The target is a DUF1330 domain-containing protein from an Acetobacteraceae bacterium.

Target sequence: MSPFLTPHQEKTLAEKRPAYVIAEVEITDPAAFQDYVAQAVPTLAPYGGRIIANNPPDPKEGARPAGNILIAMFDSLEDAQKWYHSAAYTPTIKMRQRAANTRLFIVEGVP

Starting minibinder sequence: MKNQVYLFRPIIKDKKGNYYFFISIYYKGKKIKSFSSTKDKKNYKKYLKKYKKYKKYAKKKYKDDIIIYFFLVFN

The two are predicted to dock like this:
Amino acid sequence: MSPFLTPHQEKTLAEKRPAYVIAEVEITDPAAFQDYVAQAVPTLAPYGGRIIANNPPDPKEGARPAGNILIAMFDSLEDAQKWYHSAAYTPTIKMRQRAANTRLFIVEGVP
Amino acid sequence: MKNQVYLFRPIIKDKKGNYYFFISIYYKGKKIKSFSSTKDKKNYKKYLKKYKKYKKYAKKKYKDDIIIYFFLVFN
């Protein structure tokens, strides 16, 4: 039995980092926002994306977030990046911006 | 994409305190049916009745291929 991790085991441990798309969404046009959601949400699944939070925040400290908080989880930063720049998602960005004031960012998680 | 039927039912509250109740069914990215009402608490009962009708319609027509999205959004 080898006393060291194999190259495969080392790579597998490194590849266990999820990624999170986090958005503060202040809706300005509710009907337009519904249309955005209907186009955008289906674009997540091909990249393994899934919404894990989409609720009003419960502010505890600091400046209150503007609007609702959405968190989508991906198996990797690469998958989240591919989704955000995808041909399917990219056209919906203008729909979102017309319907809401948003701050959206992607952060890599821990293993 | 395996599941192509979506039933969306968001409830949205704006900064002025107005409520917007939406129900829509999308098939292959196209809106098939929709209902919306605005801002009056008495419309919540009407919204729930419409939601039950839309859900029944969607389950009958699309069975296990439907994805139901509910979310509540406050500004």
């Amino acid at each position: 039995m080898s006393p060291f991790l194999t190259p495969h085991q080392e790579k597998t441990l490194a590849e266990k980092r999820p990624a999170y798309v986090i958005a503060e969404v202040e809706i300005t046009d509710p009907a337009a926002f519904q249309d955005y959601v209907a186009q955008a949400v289906p674009t997540l699944a091909p990249y393994g994306g899934r919404i894990i939070a989409n609720n009003p925040p419960d502010p505890k400290e600091g400046a209150r977030p503007a609007g609702n908080i959405l968190i989508a989880m991906f198996d990797s930063l690469e998958d989240a990046q591919k989704w955000y720049h995808s041909a399917a998602y990219t056209p919906t960005i203008k729909m979102r911006q017309r319907a809401a004031n948003t701050r959206l960012f992607i952060v890599e998680g821990v293993p | 994409m395996k599941n192509q039927v979506y039933l969306f039912r968001p409830i949205i509250k704006d900064k002025k305190g107005n409520y917007y109740f939406f129900i829509s069914i999308y098939y292959k990215g196209k809106k098939i049916k929709s209902f919306s009402s605005t801002k009056d608490k008495k419309n919540y009962k009407k919204y729930l009745k419409k939601y039950k009708k839309y859900k029944k319609y969607a389950k009958k027509k699309y069975k296990d291929d439907i994805i139901i999205y509910f979310f509540l959004v406050f500004n």

All structures and outcomes here were computed rather than measured, with each effect judged by comparing predicted interfaces.

## Candidate 1: F8→Y

The predicted affinity of the F8→Y variant came out behind that of its parent, the starting design. F8, on the binder's first strand, had rested against Q34, V37 and A38 on a helical stretch of the target. Tyrosine adds only a hydroxyl, which may have been unwelcome on this largely nonpolar patch, but no reliable pose emerged to check.

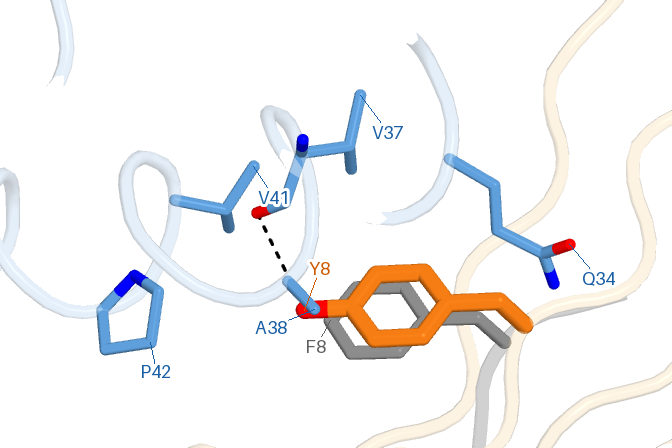
F8→Y beside target Q34, V37, A38, V41 and P42, with the old side chain in gray, the new one in orange and target residues in blue. The close-ups each come from a single predicted structure, whose polar contacts are dashed; the discussion ignores those that don't recur across predictions.

## Candidate 2: F8→W

With F8→W, the modelled interaction with the target suffered. The binder again could not be placed with confidence. Tryptophan's larger ring system may have fitted poorly where phenylalanine met target Q34, V37 and A38.

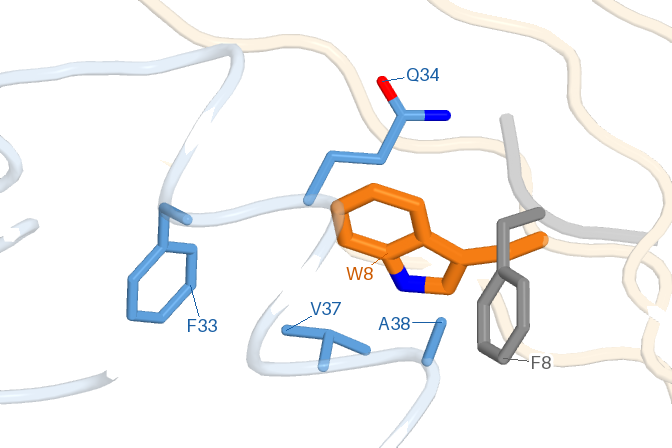
F8→W with target F33, Q34, V37 and A38.

## Candidate 3: F71→L

Given F71→L, predicted binding dropped. In the parent, this ring on the binder's fourth strand lay against target V37. Leucine is also hydrophobic but has less reach, a possible cause that the uncertain pose could not confirm.

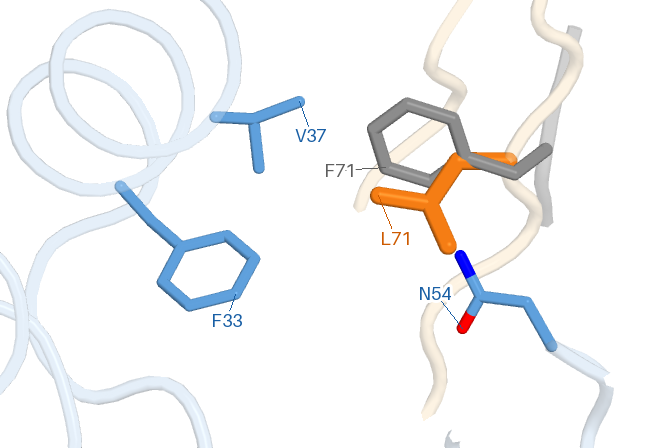
F71→L near target F33, V37 and N54.

## Candidate 4: S24→N

S24→N appeared to impair predicted binding. The serine, on the binder's second strand, had formed a hydrogen bond with target Q34. Asparagine carries its polar atoms farther out, but the model was too uncertain to show what became of that bond.

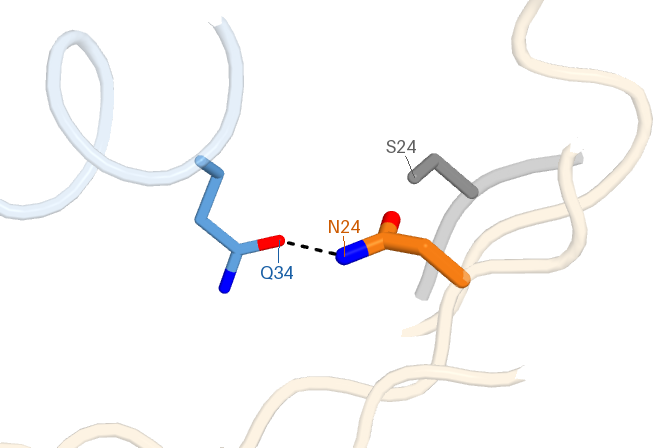
S24→N next to target Q34.

## Candidate 5: P10→I

When P10→I was introduced, the computed verdict on binding was improvement. Proline on the binder's first strand had touched target Q34, and isoleucine reached V37 as well. The backbones of binder L72 and F74 also gained hydrogen bonds to target N68.

Isoleucine suits a strand much better than proline does, so a more regular sheet may have helped alongside the added hydrophobic contact. This candidate became the parent.

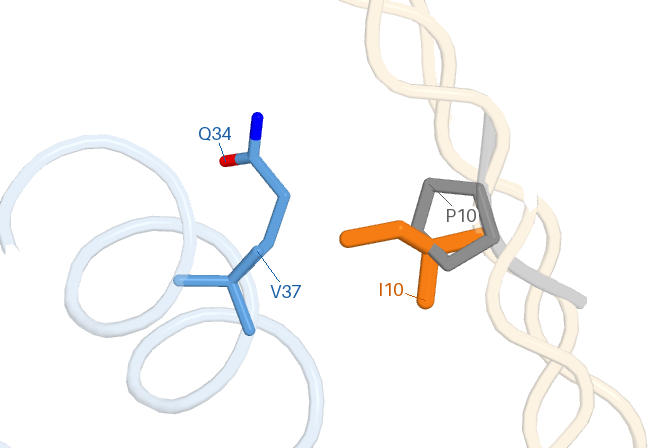
P10→I with target Q34 and V37.

## Candidate 6: F22→E

The expected affinity of the F22→E variant fell behind the new parent's. F22, on the binder's second strand, had covered target P30, A31 and Q34. No dependable pose was found for the variant, but a charged carboxylate was probably a poor substitute for a ring lying over proline and alanine.

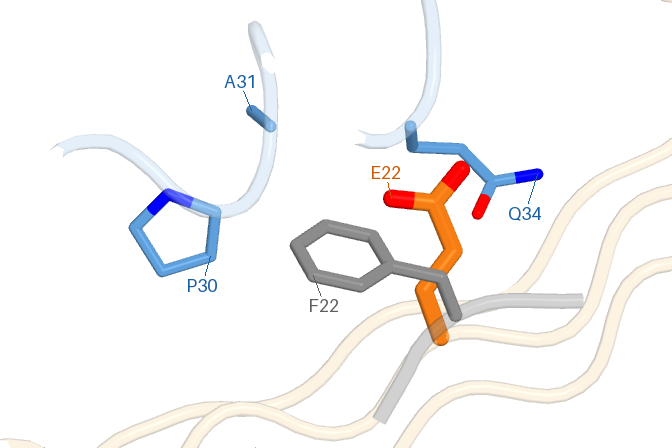
F22→E beside target P30, A31 and Q34.

## Candidate 7: Y20→F

The predicted interaction was essentially unaffected by Y20→F. Either ring at this second-strand position of the binder sat against target P30, suggesting that the tyrosine hydroxyl contributed little. The parent kept Y20.

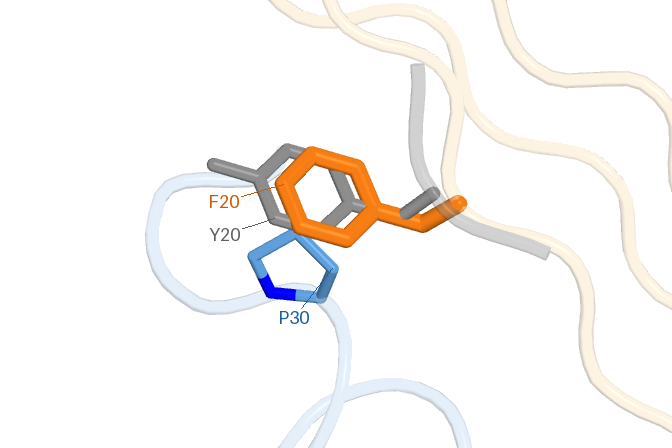
Y20→F next to target P30.

## Candidate 8: Y20→H

With Y20→H, modelled binding rose. The smaller, more polar ring still leaned on target P30. Elsewhere, binder F8 lost a contact with target V41, and binder L72 lost its backbone hydrogen bond to target N68. These changes did not explain the gain. H20 was carried forward.

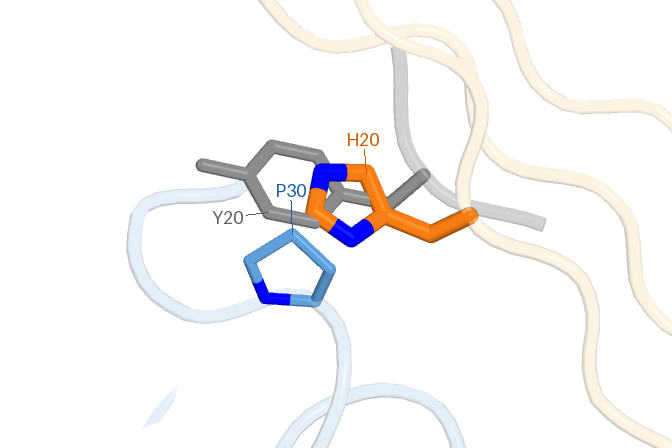
Y20→H next to target P30.

## Candidate 9: H20→L, F22→L and F74→Y

Together, H20→L, F22→L and F74→Y appeared to weaken predicted binding. Binder L20 still met target P30, and Y74, in the binder's tail, still met target P56, but L22 no longer reached target A31.

Binder Y69 picked up target I51, while binder F8, I10 and K15 lost their packing against target P42, V37 and E26, respectively. Replacing neighboring rings with leucines may have loosened the fit, though no single mutation could be blamed.

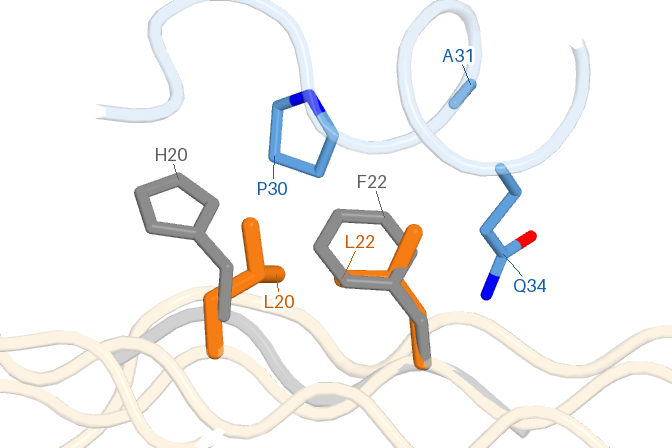
H20→L and F22→L near target P30, A31 and Q34, with the old binder laid onto the new pose.

## Candidate 10: V73→F

Once V73→F was introduced, the prediction was for better binding. Valine on the binder's fourth strand had contacted target I27 and N68. Phenylalanine kept those partners and extended to target F33 and V37. Filling this hydrophobic patch probably outweighed the loss of the hydrogen bond between binder S24 and target Q34. The candidate became the parent.

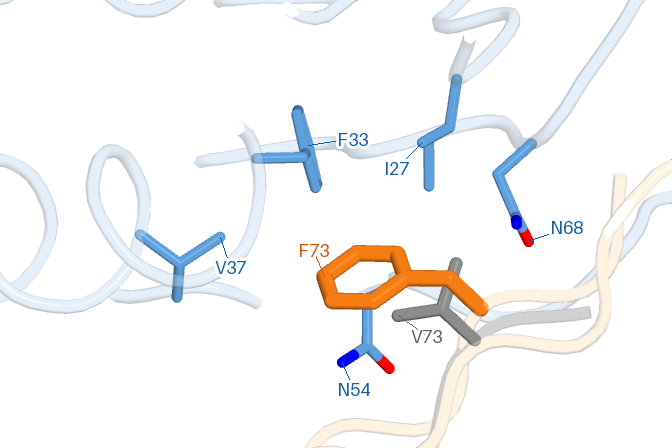
V73→F among target I27, F33, V37, N54 and N68.

## Candidate 11: K15→S and N75→Q

The variant with K15→S and N75→Q came out ahead of the parent in predicted affinity. K15, in a binder loop, had formed a salt bridge with target E26, whereas serine made no lasting contact. At the binder's tip, Q75 preserved asparagine's packing and hydrogen bond to the backbone of target I27, and also lay against E26. Binder I12 lost touch with target F33.

The longer amide may have fitted this target strand better, but neither mutation was tested alone. Both were kept.

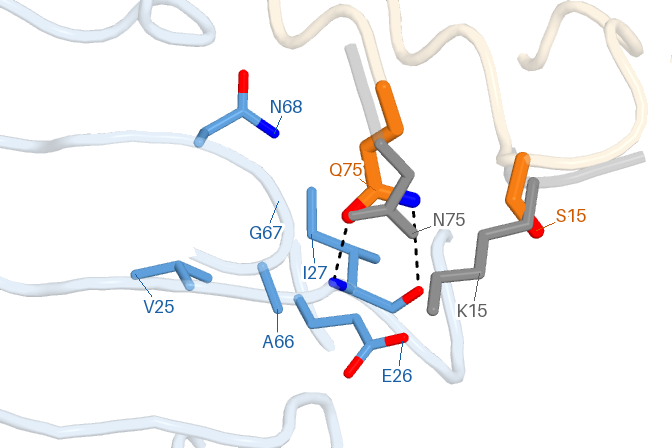
K15→S and N75→Q near target V25, E26, I27 and N68.

## Candidate 12: Y26→R, L72→K and F74→L

With Y26→R, L72→K and F74→L, the modelled interaction benefited. On the binder's second strand, Y26 had simply rested on target A38. Arginine retained that contact and added a hydrogen bond to target Q34 and a salt bridge with target D35, a natural match for a long side chain with a positive tip.

Binder L72 had only grazed target N54, while K72 formed a backbone hydrogen bond with it. Binder L74 stayed on target P56 but lost the backbone bond to N68, and binder I12 regained target F33. Arginine's polar contacts were a plausible source of the gain, though its share was not isolated. All three mutations passed into the parent.

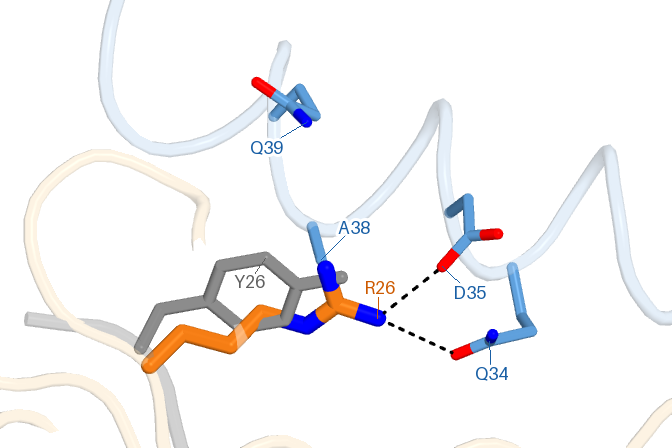
Y26→R with target Q34, D35, A38 and Q39.

## Candidate 13: F8→L

Given F8→L, predicted binding dropped sharply. In this parent, binder F8 spanned target A38 and P42, but leucine touched only A38. Hydrophobic character alone seemed insufficient without the ring's reach along the helix.

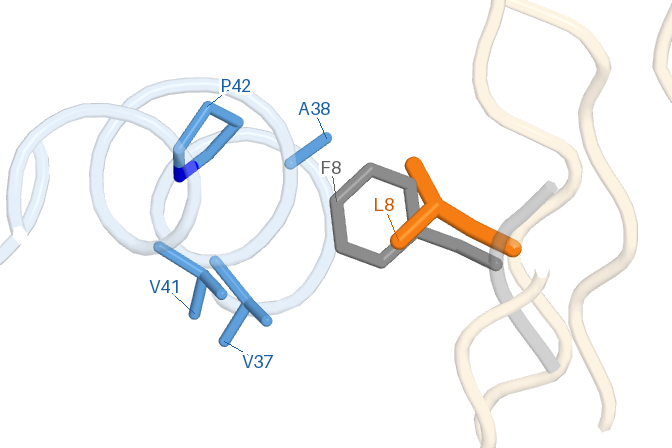
F8→L beside target V37, A38, V41 and P42.

## Candidate 14: F22→L

F22→L, this time alone, appeared to impair modelled binding severely. Leucine held on to target Q34 but gave up P30 and A31, and a new contact between binder F8 and target V37 did not compensate. The broad, flat ring probably covered the start of the target helix in a way a branched side chain could not.

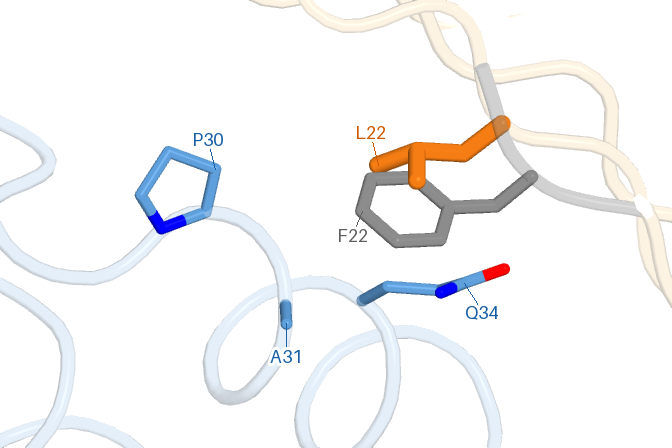
F22→L with target P30, A31 and Q34.

## Candidate 15: F22→E, L74→D and Q75→E

When F22→E, L74→D and Q75→E were introduced, the computed verdict was weaker binding. Binder E22 retained only target Q34. Binder E75 kept its contacts with target I27 and bonded to N68, but brought a negative charge close to target E26.

Binder D74 stayed on target P56 and made a backbone hydrogen bond to N68. Other new backbone bonds linked binder I10 and H20 to target Q34, and binder F70 to target N54. Lost ring packing and charge repulsion may have outweighed all these additions.

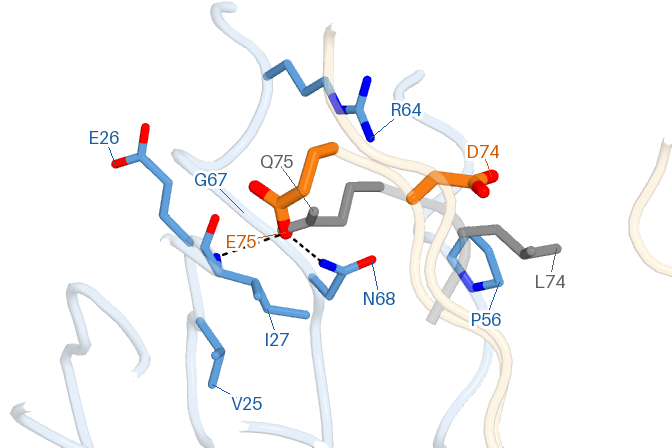
L74→D and Q75→E near target E26, I27, P56 and N68.

## Candidate 16: F8→N

The F8→N variant trailed the parent in predicted affinity. Like leucine, asparagine touched target A38 and missed P42, again suggesting that the ring's reach mattered. Binder M1 gained contacts with target P42 and T43, which may be why the setback was smaller than with leucine.

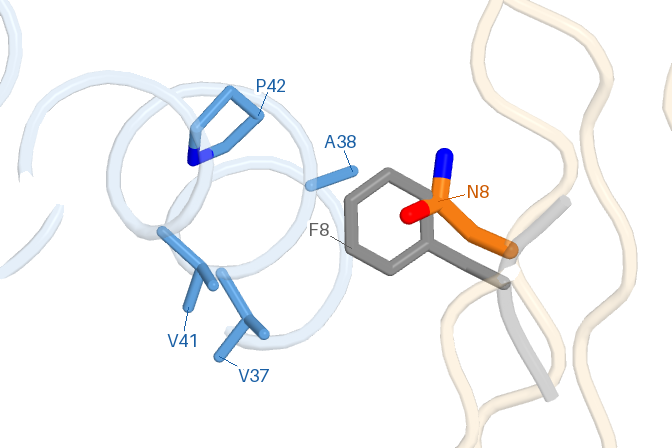
F8→N beside target V37, A38, V41 and P42.

## Candidate 17: F8→Y, I10→L and F22→L

With F8→Y, I10→L and F22→L, the predicted interaction suffered badly. Binder Y8 lay on target V37 and A38 and hydrogen-bonded to the A38 backbone, but left P42. Binder L10 kept isoleucine's partners, while L22 lost target A31.

In the binder's loop, D14 met target P30 and S15 engaged target E26 and I27, though nearby I12 lost target F33. F8→Y and F22→L had each been unfavorable alone, so both were likely contributors. The effect of I10→L remained unknown.

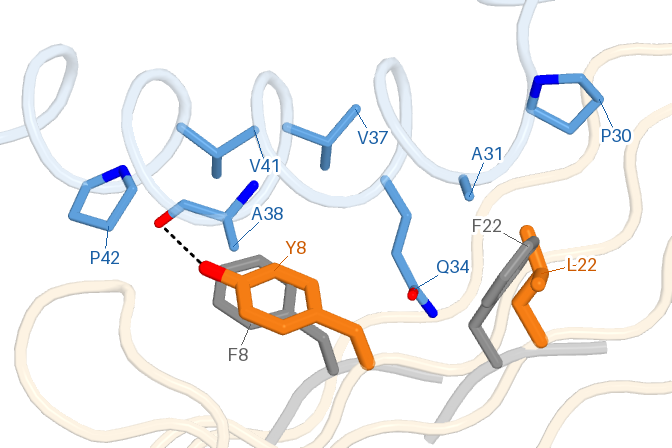
F8→Y and F22→L along target P30, A31, Q34, V37, A38 and P42.

## Candidate 18: F73→L

Given F73→L, expected binding fell. Binder F73 had contacted target I27, F33, V37 and N54. Leucine touched just I27 and N68, as valine once had, although binder F71 took up N54. Both smaller side chains missed target F33 and V37, supporting the idea that the ring helped by reaching them.

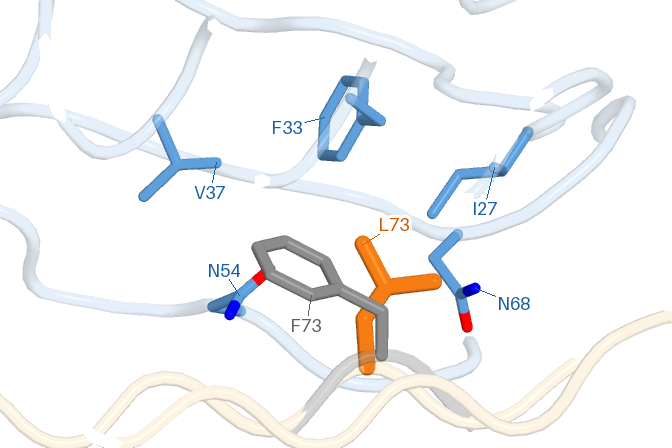
F73→L among target I27, F33, V37, N54 and N68.

## Candidate 19: F22→D

F22→D appeared to reduce predicted binding. The short, charged aspartate kept target Q34 and lost P30 and A31. Since uncharged leucine had fared even worse in the same parent, loss of the ring was a likelier explanation than charge alone.

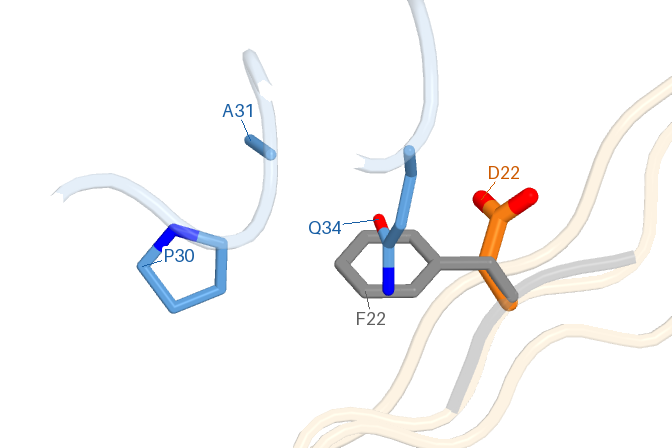
F22→D with target P30, A31 and Q34.

## The best design and what the target wants

Candidate 12 was the best overall, with a confidently modelled interface and far better predicted binding than the start. It carried P10→I, K15→S, Y20→H, Y26→R, L72→K, V73→F, F74→L and N75→Q.

Final sequence: MKNQVYLFRIIIKDSKGNYHFFISIRYKGKKIKSFSSTKDKKNYKKYLKKYKKYKKYAKKKYKDDIIIYFFKFLQ

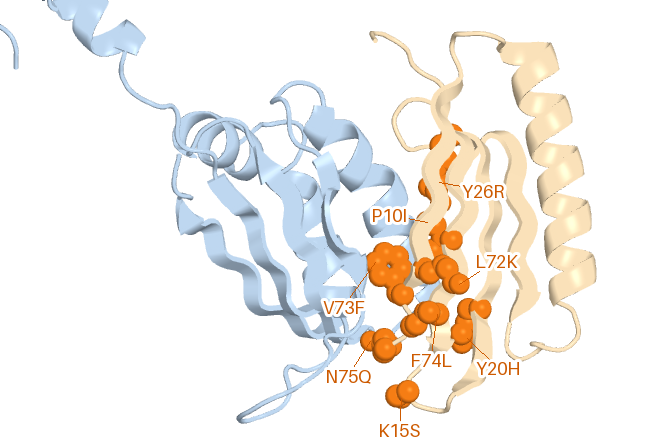
The whole final complex, with the target in pale blue, the binder in pale orange and side chains that differ from the start as orange spheres.

The predictions favored a binder sheet that laid phenylalanines across the target's helical face: F8 on target A38 and P42, F22 on P30, A31 and Q34, F71 on V37, V41 and I51, and F73 on I27, F33 and V37. Isoleucine at binder position 10 added packing against target V37. At position 20, histidine was preferred to tyrosine, for reasons the contacts left unclear.

Around that core, the favored design used binder R26 to pair with target Q34 and D35, the K72 backbone to bond with target N54, and Q75 to bond with the target's I27 backbone. These residues arrived in combinations, so their individual value was less certain.

The predictions argued against smaller side chains at binder positions 8, 22, 71 and 73, tyrosine or tryptophan at 8, asparagine at 24 and, more tentatively, an acidic tail near target E26. Above all, they favored keeping the central phenylalanines, whose loss was never offset by extra hydrogen bonds.